The binder, a nanobody, covered a largely hydrophobic surface of a DUF370 domain-containing protein from a Syntrophomonadaceae bacterium. The patch was formed by an isoleucine-rich helix and neighbouring strands, with charged loops at its edges. Binding was never measured: every structure and effect described here came from a model that predicts structures.

Target sequence: MFLHLGSDNMITTDQIIAIINIDEIVNKSIQDIIDIGIVEKKVNQIVPKDKAKSLIITTDRIFLSPISSATLLKRAKQSHEGGNYDTSGKWI

Starting nanobody, numbered sequentially rather than by an antibody scheme: EVQLVESGGGLVQAGGSLRLSCVASGITNGLNAMAWYRQPPGNERDWVATIILGLIAYADSVKGRFTVSRDNAKNTLYLQMNSLEPEDTATYYCWDIIRQIWGQGTLVTVSS

Here is the predicted structure of the unmutated complex.
């Protein structure tokens, strides 16, 4: 099953570890992780950081998507029962 | 059922070192998004460090002194704490970001 993350970015639902809401003000730890990941080329910026609504953690990389975590979660649940992703945006 | 158990805490002199472990049970795909927090006596839990895949961020108060590492084969998260100060005295907790579960904590006491 495929999940569209925006633009030409698609992943298989089997790769998803977590989908995190970042549409609101995120704490410094999340901001630092994203910034480091961009510098180390481990974050695929589908949109600039300040336009992203969700952070998608996969088995091998991280995506910044303009699509909300709630929408992505709903789409992923329709294709995969008992998913292994998390829509919580606050883990600090 | 996933459980997190911290260990390695104890009493140490200022300037000393400790290594904390957080062992996870019931996880099949490793510890991909984890954090360390600490709760000083009489205070709120404070963020210490976060690891997501291979990316690591630290609180300013511990940068250069603390190092996070992970052994996914052993389902274990580590916190190496060097140059300890009395202000580092706290109960240290690991936190699974994805599953939103806390460990029980391990007490670190740094004496002057």

In the starting model, the binder's CDR2 residues Thr50, Ile52, Leu55 and Ala57 surrounded Ile33 of the target helix, while Leu53 lay on target Ile57, Arg61 and Ile62. Asn32 in CDR1 and Ile98 in CDR3 met target Ile17, CDR3 Ile97 rested on target Trp91, and framework Trp47 lay against target Ser29.

## Mutant 1: N32Y, G54D, I98V

Predicted affinity rose with N32Y, G54D and I98V, and this mutant became the best design so far. In CDR2, Gly54 had only grazed target Lys42, whereas Asp54 packed against it and formed a salt bridge. Tyr32 in CDR1 kept the contact with target Ile17, and the shorter Val98 in CDR3 eased away from target Ile17 and Ala18. The charge pair was a plausible source of the gain, but none of these mutations was tested alone.

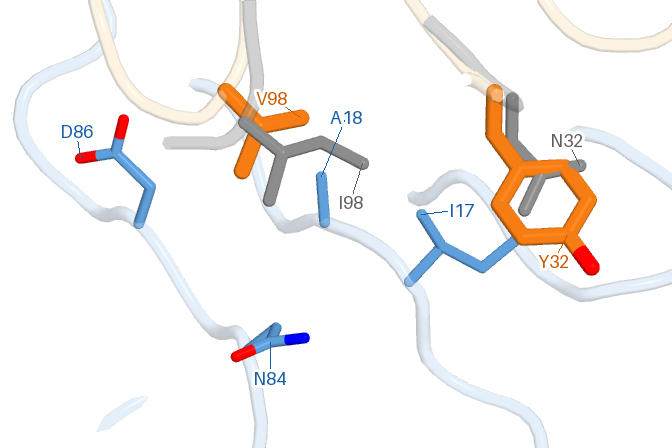
I98V and N32Y near target Ile17, Ala18, Asn84 and Asp86, with old side chains in gray, new ones in orange and target residues in blue. Dashes in these pictures mark polar contacts in a single prediction; the text goes by what most predictions agree on, which may be fewer bonds.

## Mutant 2: T50L, V98S, Q100S

Combining T50L in CDR2 with V98S and Q100S in CDR3 caused a large fall in predicted affinity. Thr50 had packed on target Ile33, Val98 had brushed target Ile17 and Ala18, and Gln100 had no stable partner. The mutant could not be placed reliably on the target, so its contacts offered no explanation, and it was dropped.

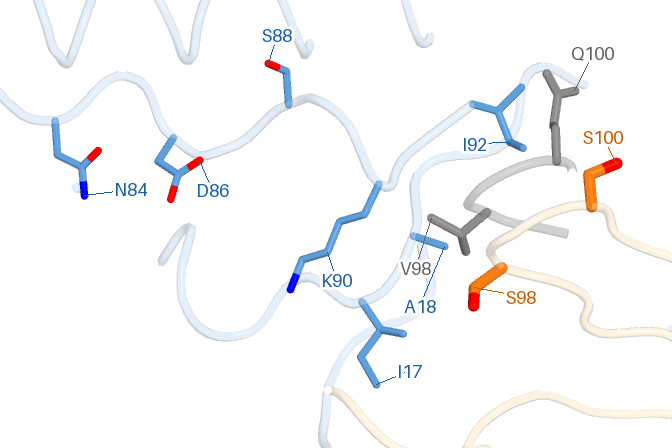
V98S and Q100S near target Ile17, Ala18, Asp86 and Ser88.

## Mutant 3: I97L

With I97L in CDR3, the nanobody was predicted to bind better, and the mutation was carried forward. In the best design so far, Ile97 had lightly touched target Ile20; Leu97 made a similarly faint contact with Ile30 on the target helix. Leucine branches farther from the backbone and may have sat more comfortably here, although such marginal contacts did not establish a cause.

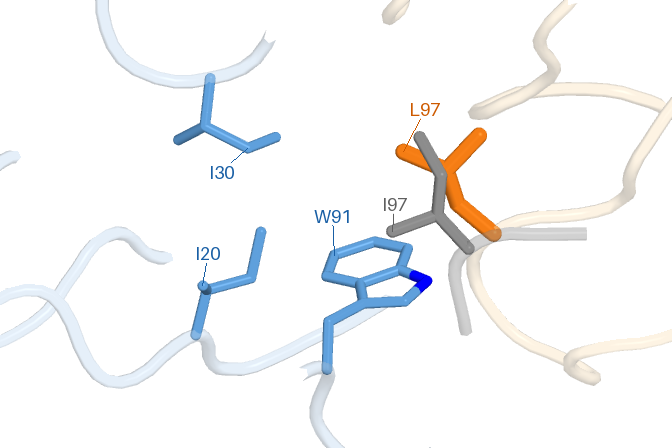
I97L near target Ile20, Ile30 and Trp91.

## Mutant 4: I52A

The CDR2 mutation I52A was predicted to bind far worse and was rejected. Ile52 had bridged target Ile33 on the helix and target Ile57 on a strand. Alanine retained only the Ile57 contact, and the binder adopted a different pose, suggesting that the larger hydrophobic side chain had helped fix its orientation.

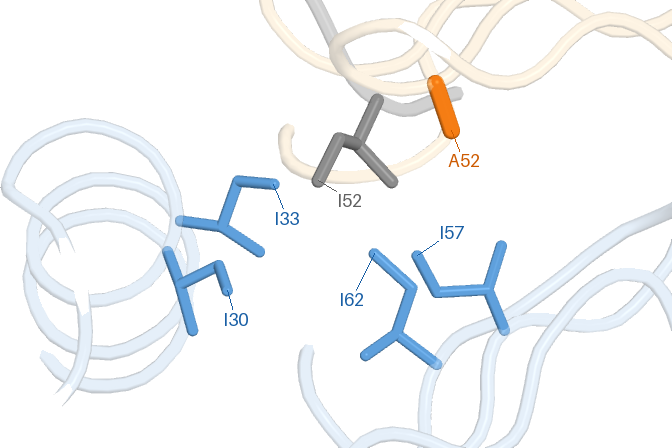
I52A near target Ile30, Ile33, Ile57 and Ile62.

## Mutant 5: L97V

Predicted affinity fell steeply with L97V in CDR3, so Leu97 stayed. Valine actually packed more firmly on target Ile30, and binder Ile52, Ala57 and Val98 gained packing on target Ile62, Ile36 and Ala18, respectively. Binder Asp54, however, lost its packing against target Lys42. The smaller residue may have shifted the binder, but the contacts did not account for so large a fall.

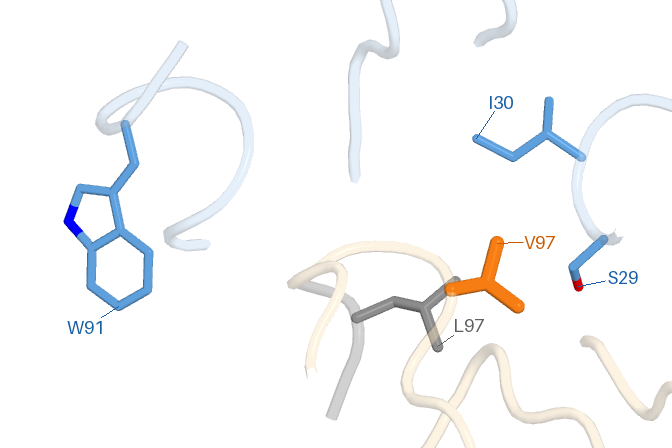
L97V near target Ser29, Ile30 and Trp91.

## Mutant 6: A33W, T50R, I52W

A33W in CDR1, together with T50R and I52W in CDR2, gave a mutant predicted to bind much worse, and it was discarded. Binder Ala33 had made no consistent contact, while Thr50 and Ile52 had both packed on target Ile33. No reliable pose emerged for the mutant. Bulky rings and a long charged side chain probably crowded this hydrophobic area, though their separate effects were unknown.

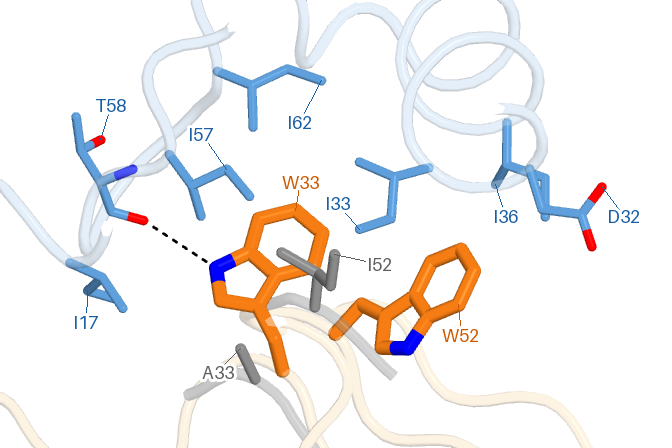
I52W and A33W near target Ile17, Ile33, Ile36, Ile57 and Ile62.

## Mutant 7: Y32V, L53F, V98T

A large drop in predicted affinity followed Y32V, L53F and V98T, and none was kept. In CDR1, Tyr32 had spanned target Ile17 and Thr59, but valine reached only Ile17. In CDR2, Phe53 held target Ile57 and Ile62 and gained Thr59, while giving up leucine's contacts with Asp60 and Arg61. Thr98 in CDR3 packed on target Ala18 but no longer touched Ile17. Poorer coverage of the target's Thr59–Arg61 loop may have contributed.

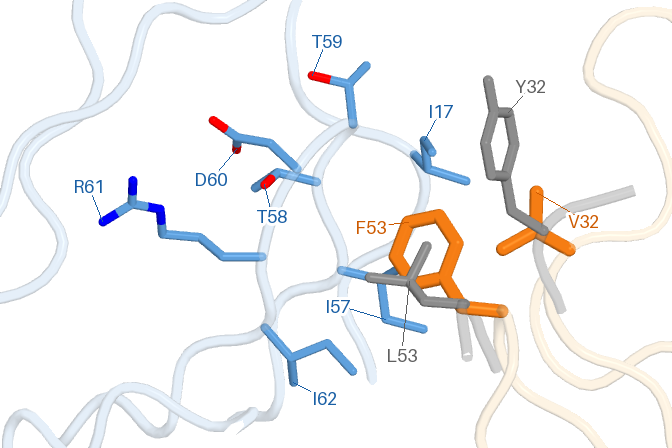
L53F and Y32V near target Ile17, Ile57, Thr59, Asp60, Arg61 and Ile62.

## Mutant 8: A33S, L55I, L97I

Predicted affinity was essentially unchanged by A33S, L55I and L97I, and the best design so far was retained. Ser33 in CDR1 made a new, light contact with target Ile57, while Ile97 in CDR3 lost leucine's touch on target Ile30. In CDR2, Ile55 added target Ile36 to the existing contacts with Ile33, Gly37 and Lys42. Nearby, binder Asp54 gained a backbone hydrogen bond to target Lys42 and Ile52 reached target Ile62, but Leu53 lost its packing on target Ile57. Gains and losses may have cancelled.

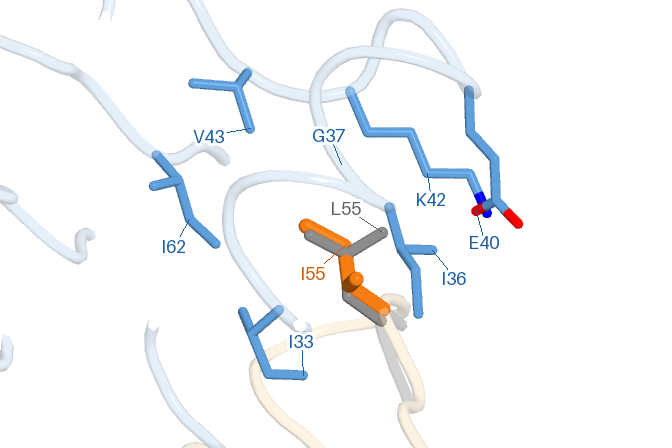
L55I near target Ile33, Ile36, Gly37, Lys42 and Ile62.

## Mutant 9: I56F

The I56F mutant, altered in CDR2, was predicted to bind worse and was set aside. Both isoleucine and phenylalanine only skimmed target Ile33 and Ile36, so the ring added bulk without adding packing. A salt bridge also appeared between binder Arg99 and target Asp86. These contacts left the decline unexplained.

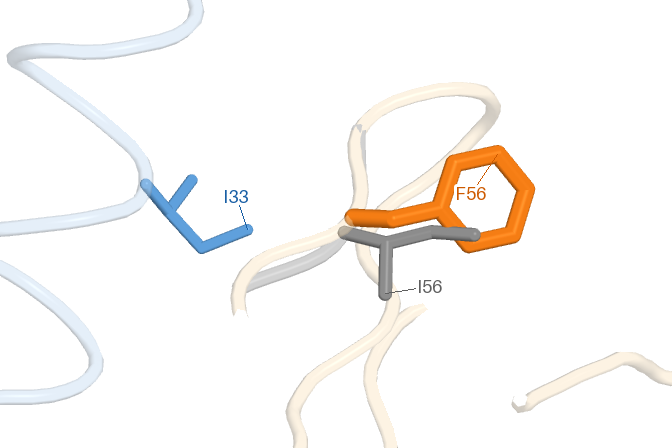
I56F near target Ile33.

## Mutant 10: Y32K, L97I, V98I

Y32K, L97I and V98I together lowered predicted affinity sharply and were not adopted. Lys32 in CDR1 kept target Ile17 but lost Thr59. In CDR3, Ile97 moved from target Ile30 to Trp91, which binder Ile52 now also contacted. Ile98 packed on target Ala18 and Asp86 and made a backbone hydrogen bond to Ser88. These new contacts near the target's C-terminus evidently did not compensate, perhaps because a flexible, charged lysine was a poor substitute for the tyrosine ring.

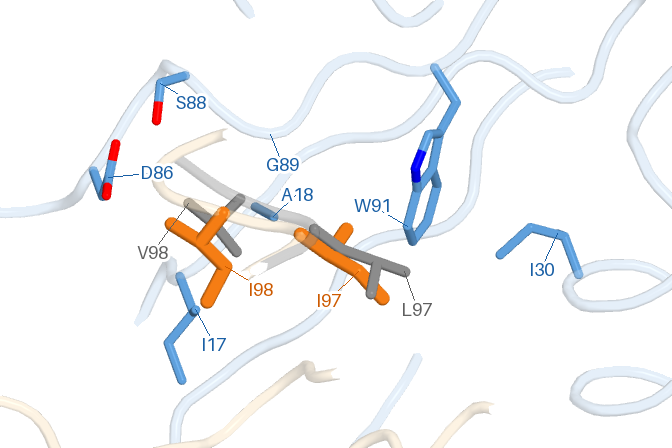
V98I and L97I near target Ala18, Ile30, Asp86, Ser88 and Trp91.

## Mutant 11: L97Y

Predicted affinity fell with L97Y in CDR3, and leucine was again kept. Where leucine had just reached target Ile30, tyrosine packed on Ile20 and Ile30 and hydrogen-bonded to Ser29. Binder Val98 also settled onto target Ala18. However, binder Leu53 lost target Asp60, Arg61 and Ile62, suggesting that the ring had improved its own surroundings by levering CDR2 away.

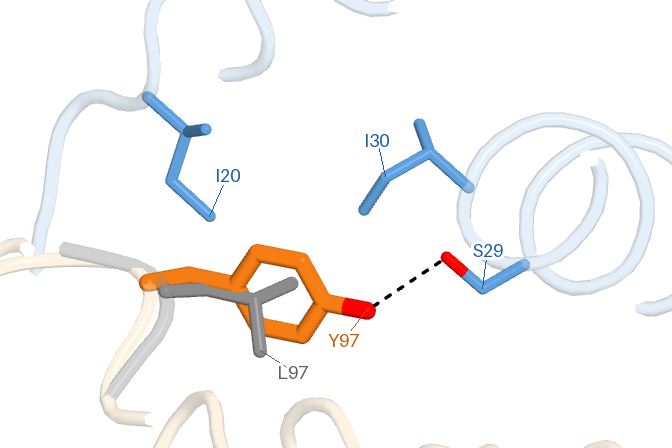
L97Y near target Ile20, Ser29 and Ile30, with the old binder laid onto the new pose.

## Mutant 12: Y58N

Y58N in CDR2 left predicted affinity about level and was not carried forward. Like tyrosine, asparagine made only glancing contact with target Asp32, although binder Leu55 gained packing on target Ile62. The aromatic ring appeared to contribute little at this peripheral position.

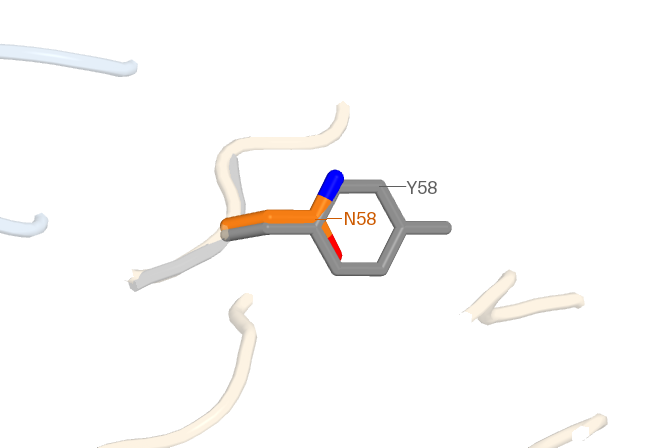
Y58N, with no target residue close enough to be drawn.

## Mutant 13: L53I

With L53I in CDR2, the nanobody was predicted to bind worse, so Leu53 remained. Isoleucine preserved the contacts with target Ile57 and Ile62 but lost those with Asp60 and Arg61, as phenylalanine had in mutant 7. Binder Leu55 gained target Ile36, which did not offset the loss. Leucine's shape, beyond its hydrophobicity, seemed to suit this target loop.

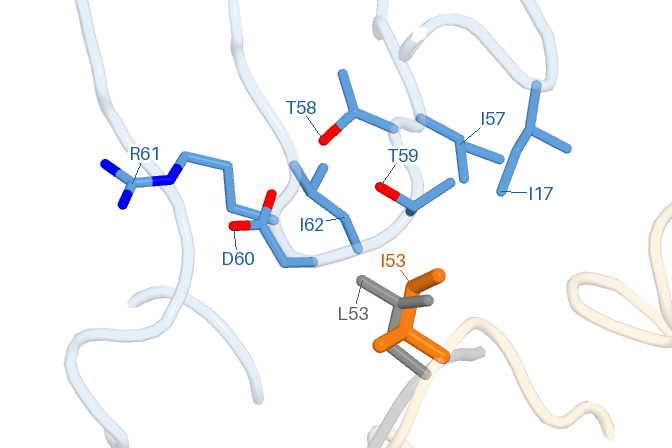
L53I near target Ile57, Asp60, Arg61 and Ile62.

## Mutant 14: L55I

On its own, L55I in CDR2 raised predicted affinity, giving a new best design so far. Ile55 kept leucine's contacts with target Ile33, Gly37 and Lys42 and added Ile36 and Ile62. Binder Asp54 gained a backbone hydrogen bond to target Lys42, and Val98 packed on target Ile17. Isoleucine appeared to fill the space beside the helix more completely, a benefit that the accompanying mutations may have masked in mutant 8.

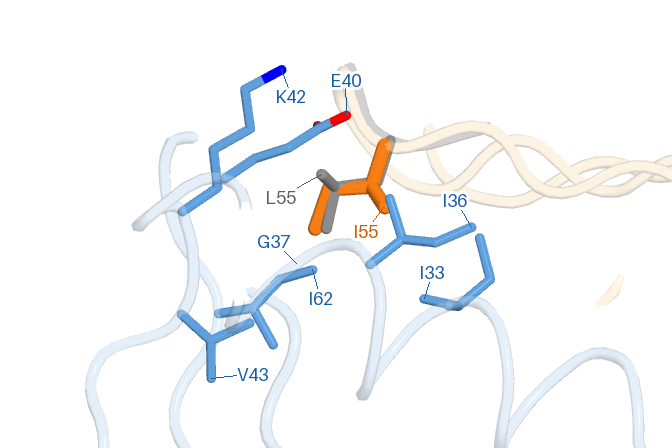
L55I near target Ile33, Ile36, Gly37, Lys42 and Ile62.

## Mutant 15: I52A

I52A, now made alongside Ile55, was predicted to bind worse and was rejected. This time alanine kept target Ile33 and lost target Ile57. Binder Leu53 also came away from target Ile57, and the salt bridge from binder Asp54 to target Lys42 broke. As in mutant 4, alanine seemed too short to link helix and strand, and its CDR2 neighbours lost support.

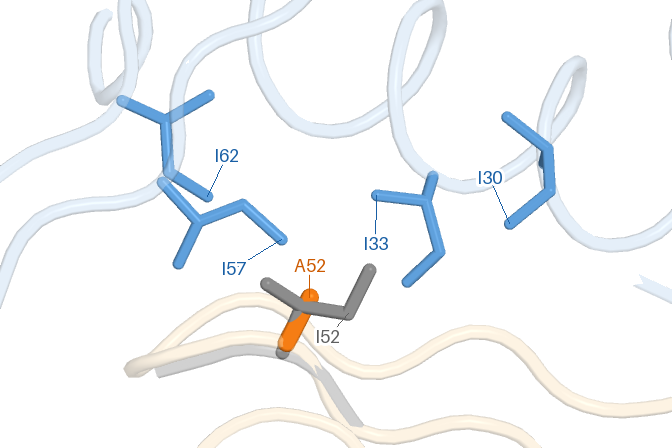
I52A near target Ile30, Ile33, Ile57 and Ile62.

## Mutant 16: Y58F

Predicted affinity held roughly steady with Y58F in CDR2, which was not retained. Phenylalanine brushed target Asp32 just as tyrosine had, so the hydroxyl appeared dispensable at this edge of the interface.

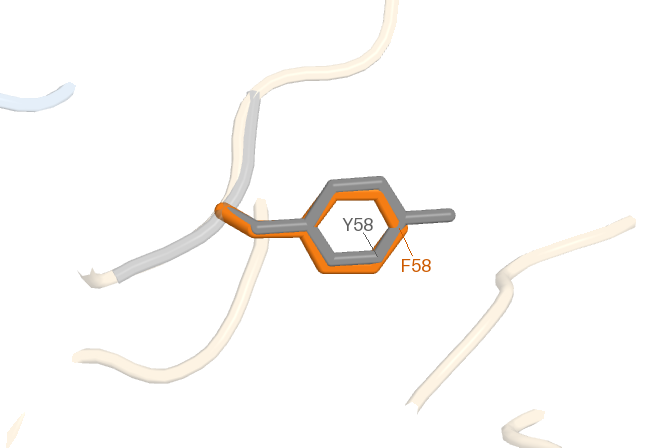
Y58F, with no target residue near enough to be shown.

## Final design and target preferences

The best design overall was mutant 14, carrying N32Y, G54D, L55I, I97L and I98V. It had a confidently modelled interface and was predicted to bind far better than the starting nanobody.

Final sequence: EVQLVESGGGLVQAGGSLRLSCVASGITNGLYAMAWYRQPPGNERDWVATIILDIIAYADSVKGRFTVSRDNAKNTLYLQMNSLEPEDTATYYCWDLVRQIWGQGTLVTVSS

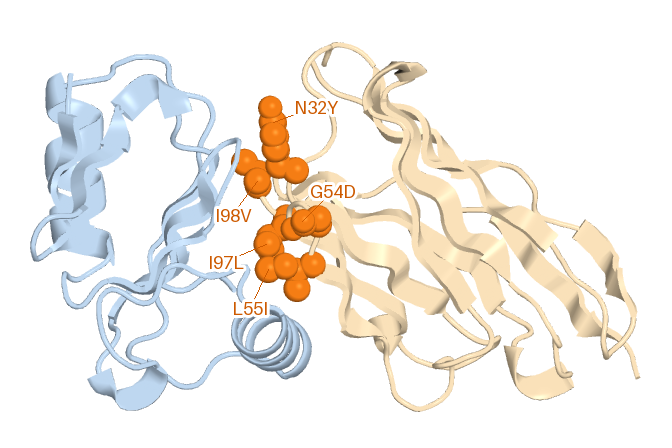
The whole final complex, with the target in pale blue, the binder in pale orange and side chains that differ from the start as orange spheres.

The predictions favored an interface carried by medium-sized aliphatic side chains in CDR2. Binder Ile52 linked target Ile33 and Ile57, Leu53 covered target Ile57 and Asp60–Ile62, and Ile55 fitted between the target helix, Lys42 and Ile62. Exact shape mattered, with leucine preferred at 53 and isoleucine at 55. Binder Trp47, Thr50 and Ala57 completed the cover of the helix.

Around this core, the favored design placed an acidic residue at binder position 54 against target Lys42, tyrosine at 32 across target Ile17 and Thr59, and valine at 98 on target Ile17, although these were only tested in combination. Position 97 favored leucine over isoleucine, valine and tyrosine despite little direct contact, while position 58 tolerated both asparagine and phenylalanine.

The predictions argued against shrinking binder Ile52, putting aromatic rings at 56 or 97, or introducing several bulky residues at once around target Ile33. Extra contacts elsewhere were not favored when they came at the expense of CDR2's hold on target Lys42 and Asp60–Ile62.